# Minibinder design review: a bacterial nitroreductase domain-containing protein

Target sequence: MITFSELLQKRRSIRDYESKDVPLEIVNEILKEATLAPSASNNQPCRFVIVNCKETINRLSDESKANLLQDFSQKKTSLSPEYVDLLKNEKFNVFYNAPCVIYIVGSSVVYSLDIDCALTASYIMLSAAQRGLGTCWIGLGAYIRDPKIKAEMGIPDSCRIVAPIIIGYPKAIPPPSERNAPKILRVISQAR

Starting binder sequence: VSSEYDYSEDSPDPDPRELIRAFKRFRRAGGKDDETFEELIRVIIRAGDNINVFEVIAHAFANE

The two are predicted to dock like this:
């Protein structure tokens, strides 16, 4: 059993995976542990779509890339030219070679949705790392708009995607990143 | 001991300049060249947490 401090050091964003599938029972255990994350009023607004099929993962990457490129062409978003060139390359998959994607979604009217889902995502990442799995938050994969694809994913019109998280067995876990010390602007304490 | 942990051989995080150079080579070759694409992907895979965090922020809040 590793300590919590060791777990914090072990969790890294992984973009290169073994071809081995992640058993659905392990994904379900991770999601169950992720429900321990706090949420506003303990409402647990996060909902999950598990995509454990390479063909579907590839279609989701193509859909998200196309929508991002459309937004860029319509000046609805700002991307660096380098990212645009990468998105145009048909060999680029935003999910890399991951065998599984977990989409975190929720009702668009929940005011705290982004915060609640981000807390839940960090629990997913730590729970996966404890099991020797790698994860990565893939913001480029969130741009799913085709109604037929949303229906296939089971995502109601009232919900939006907050985060796609890839998950799999990592080919390598890099050593812990160096981090700067926390930047403390002020300590306000009782005078003695 | 001078080094108890050699990051350069196992799985080093790249210098951000290495990533920028790989992107520039890929773009200069027209964005469809297989060799520069494969090189860029090899660098992106090693980008660690730094590029992932900024990527998520930038794309999750496009238009903002």

All structures and binding changes described here are computational predictions, not experimental observations.

## Round 1

F23Y+K32D+D34W altered binder Phe23, which lay against target Glu82 and Tyr83; Lys32, which grazed target Asn89; and Asp34, salt-bridged to target Lys91. The modelled interface deteriorated sharply, leaving the starting design as the incumbent. No reliable pose emerged to explain why.

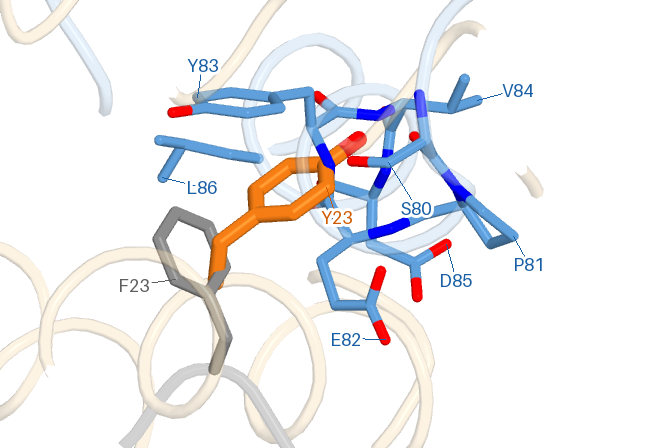
F23Y overlaid on the earlier pose near target Glu82 and Tyr83, with the old side chain gray, the new orange and target residues blue. The close-ups each come from a single predicted structure, whose polar contacts are dashed; a bond that most other predictions lack is treated as absent in the text.

## Round 2

In Y5W+I45Y+V56H, only binder Ile45 had steady partners, target Arg15 and Asp16. The set was predicted to be damaging and was dropped. The binder could not be placed confidently, so crowding by tyrosine was only a possibility.

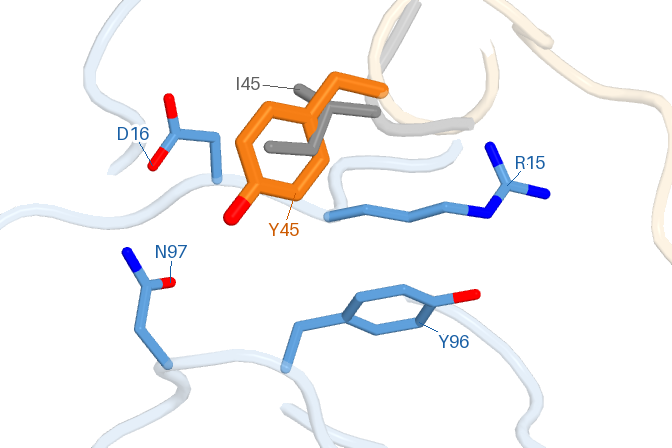
I45Y beside target Arg15 and Asp16.

## Round 3

F37S+I44H+I45V changed the binder's second helix, where Phe37 contacted target Leu86, Asn89, Lys91 and Phe92, Ile44 met target Tyr96, and Ile45 met target Arg15 and Asp16. Predicted damage was severe. No dependable pose remained, plausibly because so much hydrophobic surface was removed.

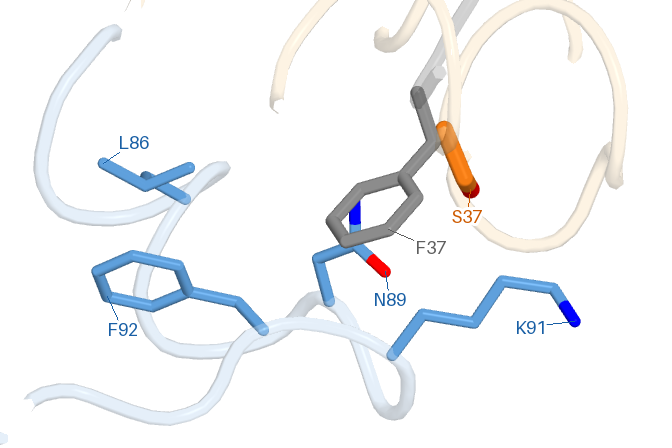
F37S beside target Leu86, Asn89, Lys91 and Phe92.

## Round 4

P16V+V53I+F54E replaced three binder residues lacking steady target contacts. The combination was predicted to be advantageous and became the incumbent.

Binder Glu54 packed against and hydrogen-bonded to target Tyr83, while Ile53 brushed target Arg15 and Tyr83. The pose shifted: binder Asn50 gained a hydrogen bond to target Arg12, Asp13 lost its contacts, Asp49 lost target Arg179, and Glu64 approached the like-charged target Glu82. Engaging Tyr83 may have helped, though no mutation was tested alone.

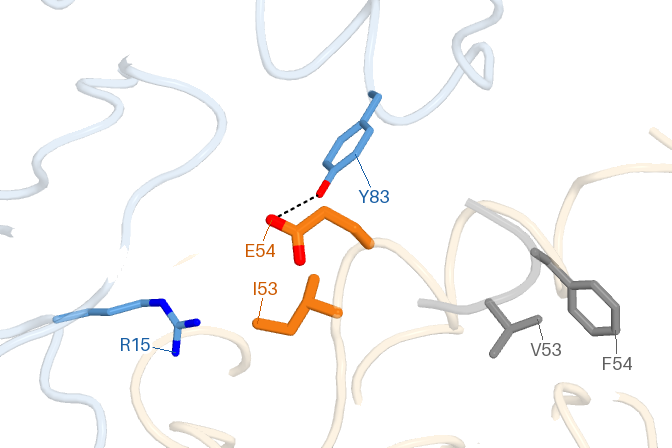
F54E and V53I near target Arg15 and Tyr83, with the old binder overlaid on the new pose.

## Round 5

F26T+F37P+I57E replaced binder Phe26, against target Asp85 and Leu86; Phe37, in the patch around target Phe92; and Ile57, against target Tyr83. The modelled interface deteriorated greatly, with no trustworthy pose. Losing three hydrophobic side chains and putting proline in a helix probably both contributed.

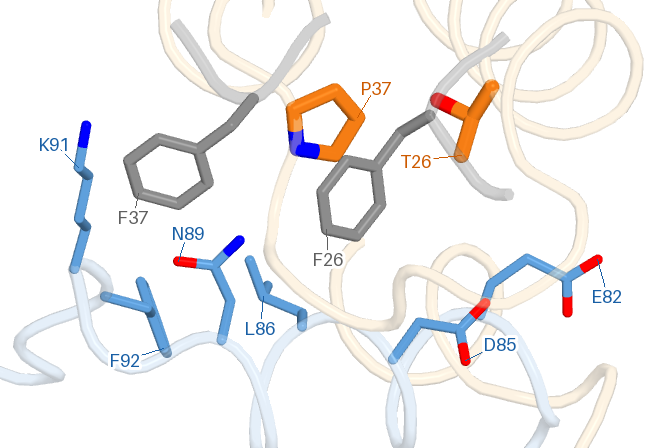
F37P and F26T overlaid on the earlier pose near target Asp85, Leu86 and Phe92.

## Round 6

Before R27H+I45Q+F61L, binder Arg27 touched target Pro81 and Glu82 and salt-bridged target Asp85, Ile45 met target Arg15 and Asp16, and Phe61 met target Glu82. The mutations were predicted to be tolerated, without displacing the incumbent.

Packing persisted at all three positions. His27 hydrogen-bonded to target Asp85 and Gln45 to the target Arg15 backbone, perhaps offsetting bonds lost at target Arg12.

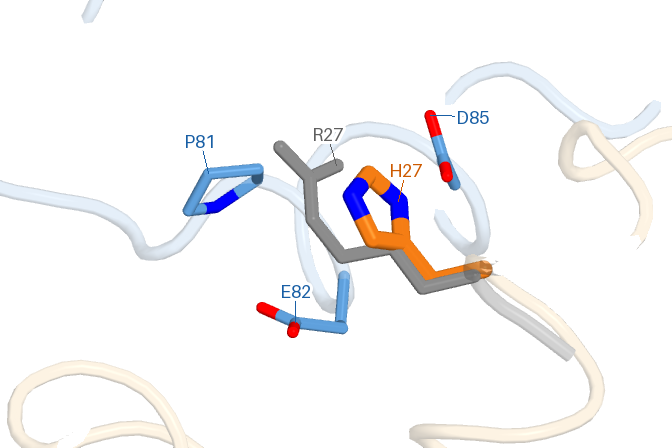
R27H beside target Pro81, Glu82 and Asp85.

## Round 7

D49K+E54G+F61H changed binder Asp49, which salt-bridged target Arg11 and Arg12 and hydrogen-bonded to target Ser13, along with Glu54 and Phe61, partners of target Tyr83 and Glu82 respectively. The modelled interface deteriorated.

Lys49 merely rested against target Arg12 and Pro174, and the other two positions lost steady contact. A positive charge probably suited this arginine-rich loop poorly.

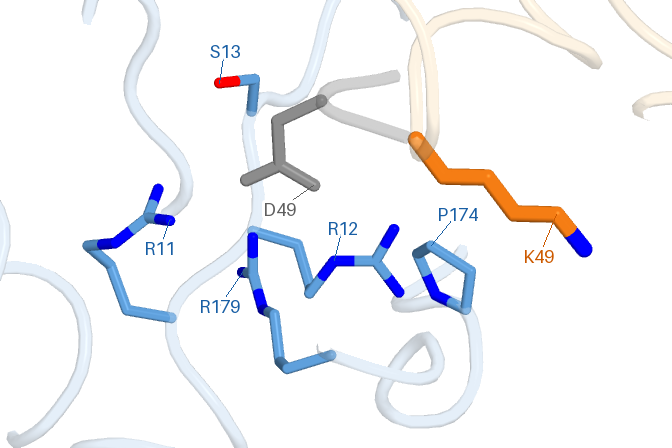
D49K among target Arg11, Arg12, Ser13 and Pro174.

## Round 8

F23W+I53V+E64R altered binder Phe23, then against target Glu82 and Leu86; Ile53, grazing target Arg15 and Tyr83; and Glu64, near target Glu82. The modelled interface improved greatly, and this variant became the incumbent.

Trp23 spanned target Glu82, Tyr83 and Leu86, while Val53 stayed peripheral. Arg64 salt-bridged target Glu82, and binder Arg27 switched its bridge there from target Asp85. Broader aromatic packing and the exchange of repulsion for attraction were likely, but inseparable, contributors.

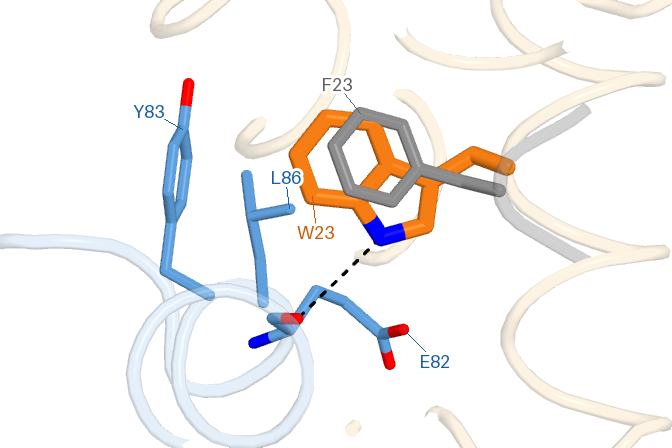
F23W beside target Glu82, Tyr83 and Leu86.

## Round 9

D34Y+A47Y+G48I replaced binder Asp34, paired with target Lys91; Ala47, skimming target Arg12; and Gly48, whose backbone hydrogen-bonded to target Arg15. The set was predicted to be highly damaging and gave no reliable pose. The binder loop may have needed glycine's flexibility or lacked room for bulky residues.

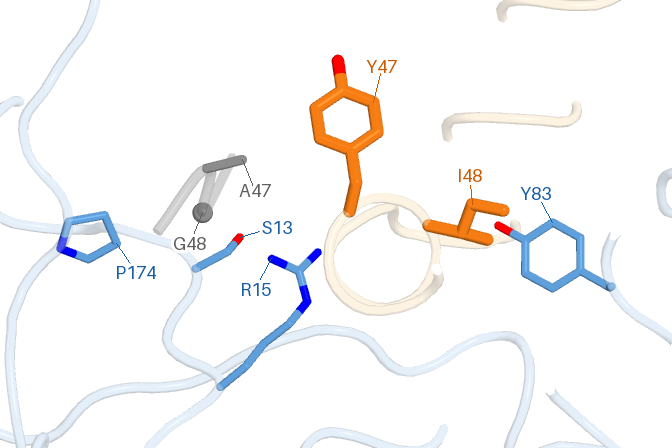
A47Y and G48I overlaid on the earlier pose near target Ser13 and Arg15.

## Round 10

E4S+I45Y+F61R changed binder Glu4, without steady contacts; Ile45, against target Arg15 and Asp16; and Phe61, against target Glu82. The modelled interface deteriorated severely. As in round 2, a variant carrying Tyr45 could not be placed confidently, suggesting, without proving, that the ring fitted badly.

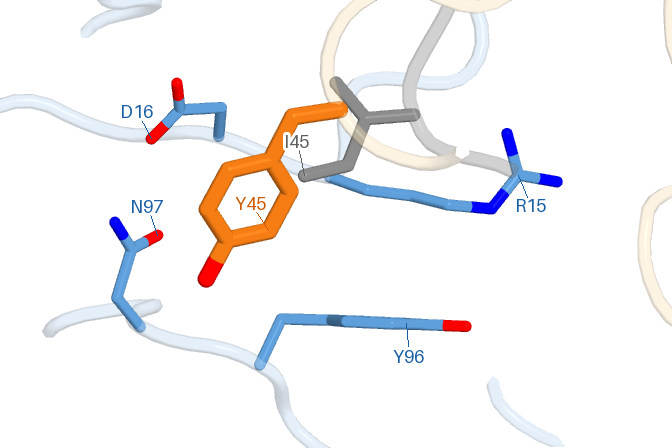
I45Y near target Arg15, Asp16 and Tyr96.

## Round 11

K32A+I45D+A58T again replaced binder Ile45, against target Arg15 and Asp16, plus Lys32 and Ala58, which brushed target Asn89 and Ser80 respectively. It was predicted to be damaging.

Asp45 hydrogen-bonded to the target Arg15 backbone, as the tolerated glutamine had, but brought negative charge beside target Asp16. That repulsion may have made the difference.

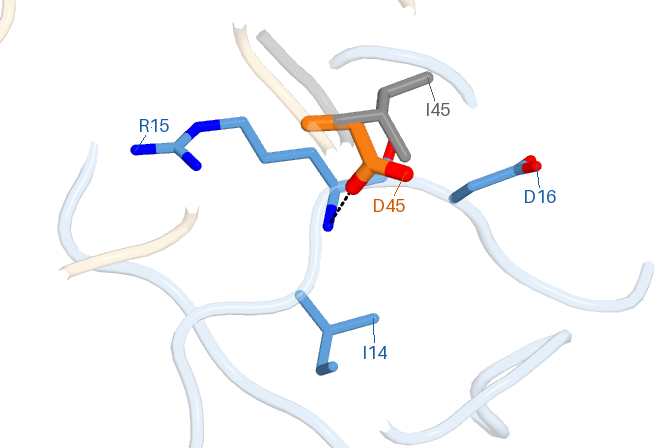
I45D beside target Arg15 and Asp16.

## Round 12

In K32N+N50S+V53L, binder Asn50 had hydrogen-bonded to target Arg12 and Ser177, while Lys32 and Val53 grazed target Asn89 and Tyr83. The modelled interface deteriorated. Ser50 lost both bonds, probably through its shorter reach, and the other two positions stayed marginal.

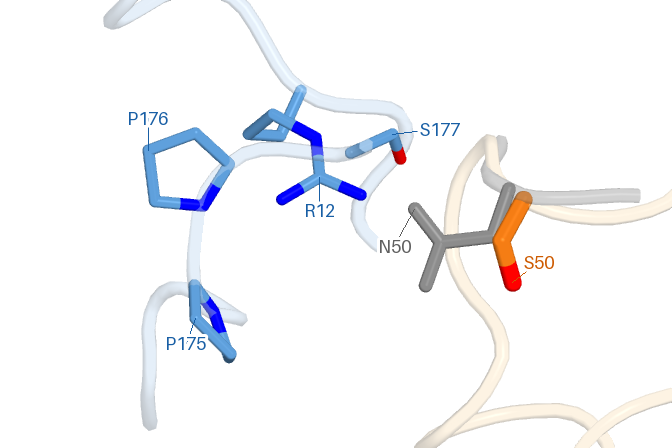
N50S near target Arg12 and Ser177.

## Round 13

D34S+F37Y+D49T altered binder Asp34, paired with target Lys91; Phe37, in the target Phe92 patch; and Asp49, bonded to target Arg11, Arg12 and Ser13. The combination was predicted to be tolerated, and the incumbent stayed.

Ser34 hydrogen-bonded to target Lys91 and Thr49 to target Arg12. Tyr37 kept the aromatic packing and added hydrogen bonds to the backbone of target Lys91 and Phe92. These may have compensated for the lost salt bridges.

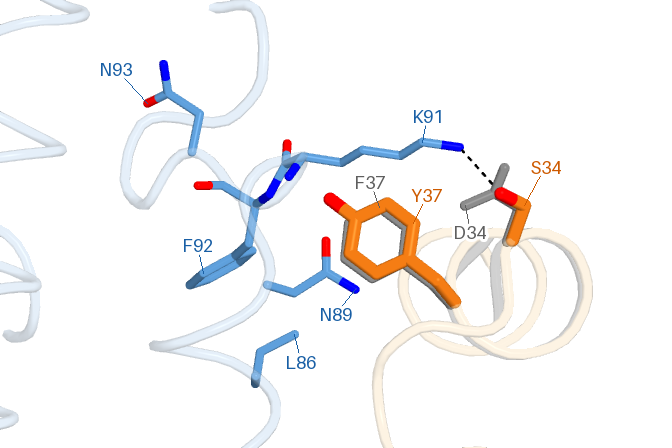
F37Y and D34S near target Lys91 and Phe92.

## Round 14

W23L+E54D+R64E changed binder Trp23, spanning target Glu82, Tyr83 and Leu86; Glu54, contacting target Leu79 and Tyr83; and Arg64, paired with target Glu82. Heavy damage was predicted.

Leu23 retained only target Glu82, Asp54 made only glancing contacts, and Glu64 restored the like-charge pairing. Shorter side chains and repulsion probably combined to loosen the modelled hold on this target helix.

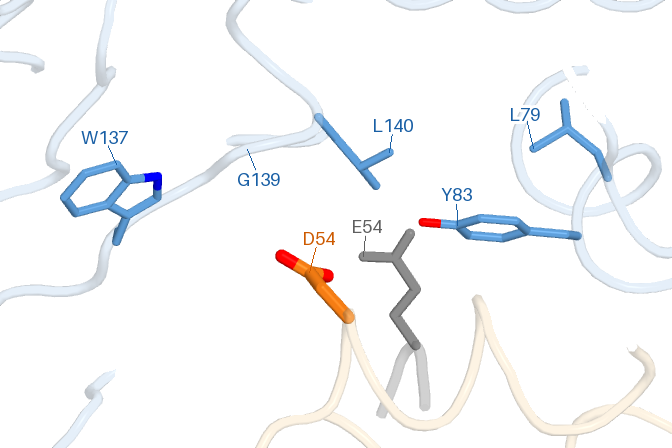
E54D near target Leu79, Tyr83, Gly139 and Leu140.

## Round 15

W23Y+D49Y+F61K replaced binder Trp23, against target Glu82, Tyr83 and Leu86; Asp49, bonded to target Arg11, Arg12 and Ser13; and Phe61, against target Glu82. The modelled interface deteriorated sharply.

Tyr23 engaged only target Glu82, and Lys61 had no steady partner. Tyr49 met target Ile14 and Pro174 and made a backbone hydrogen bond to target Arg12, apparently too little to replace the lost packing and salt bridges.

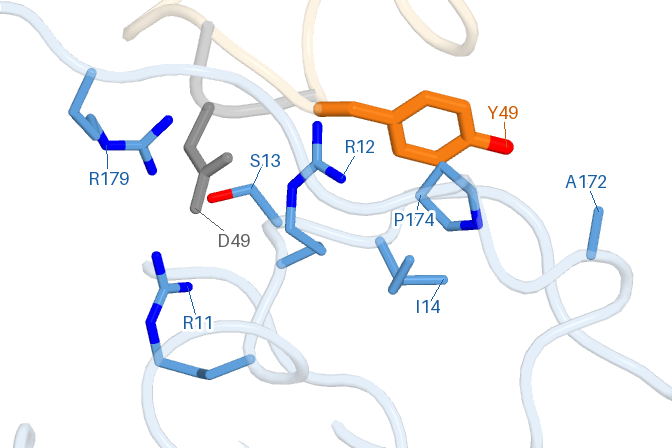
D49Y among target Arg11, Arg12, Ile14 and Pro174.

## What the predictions favor

The best design came from round 8. Carrying P16V+F23W+F54E+E64R, it had a far better modelled interface than the start.

Final binder sequence: VSSEYDYSEDSPDPDVRELIRAWKRFRRAGGKDDETFEELIRVIIRAGDNINVEEVIAHAFANR

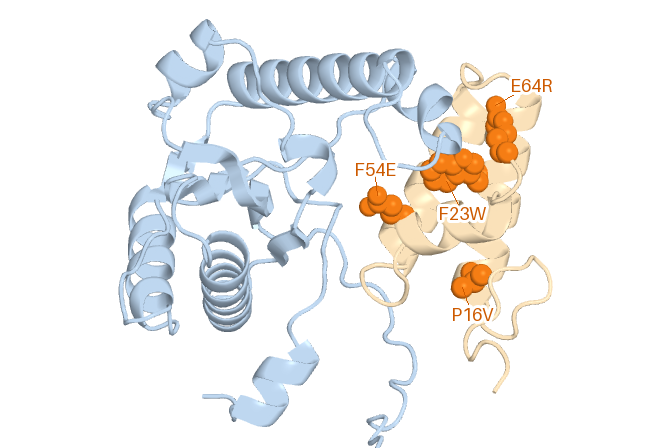
The final complex, with the target pale blue, the binder pale orange and side chains differing from the start as orange spheres.

The predictions favor broad packing over target Glu82, Tyr83, Leu86 and Phe92, supplied by binder Trp23, Phe26, Phe37, Ile41, Ile57 and Phe61. They also favor binder Glu54 reaching target Tyr83, and arginines at binder positions 27 and 64 facing target Glu82. Tyrosine at 37 and leucine at 61 appear acceptable.

Along the target loop from Arg11 to Asp16, they favor isoleucine or glutamine at binder position 45, glycine at 48, and hydrogen-bonding Asp49 and Asn50. Binder Asp34 complements target Lys91, although Ser34 and Thr49 were tolerated alongside Tyr37.

Binder changes to avoid include smaller or polar replacements for the central hydrophobic residues, helical proline, acids at 45 or 64, lysine at 49, serine at 50, and added bulk such as tyrosine at 45 or 47 to 49. Because mutations always came in groups, each positional preference remains an inference.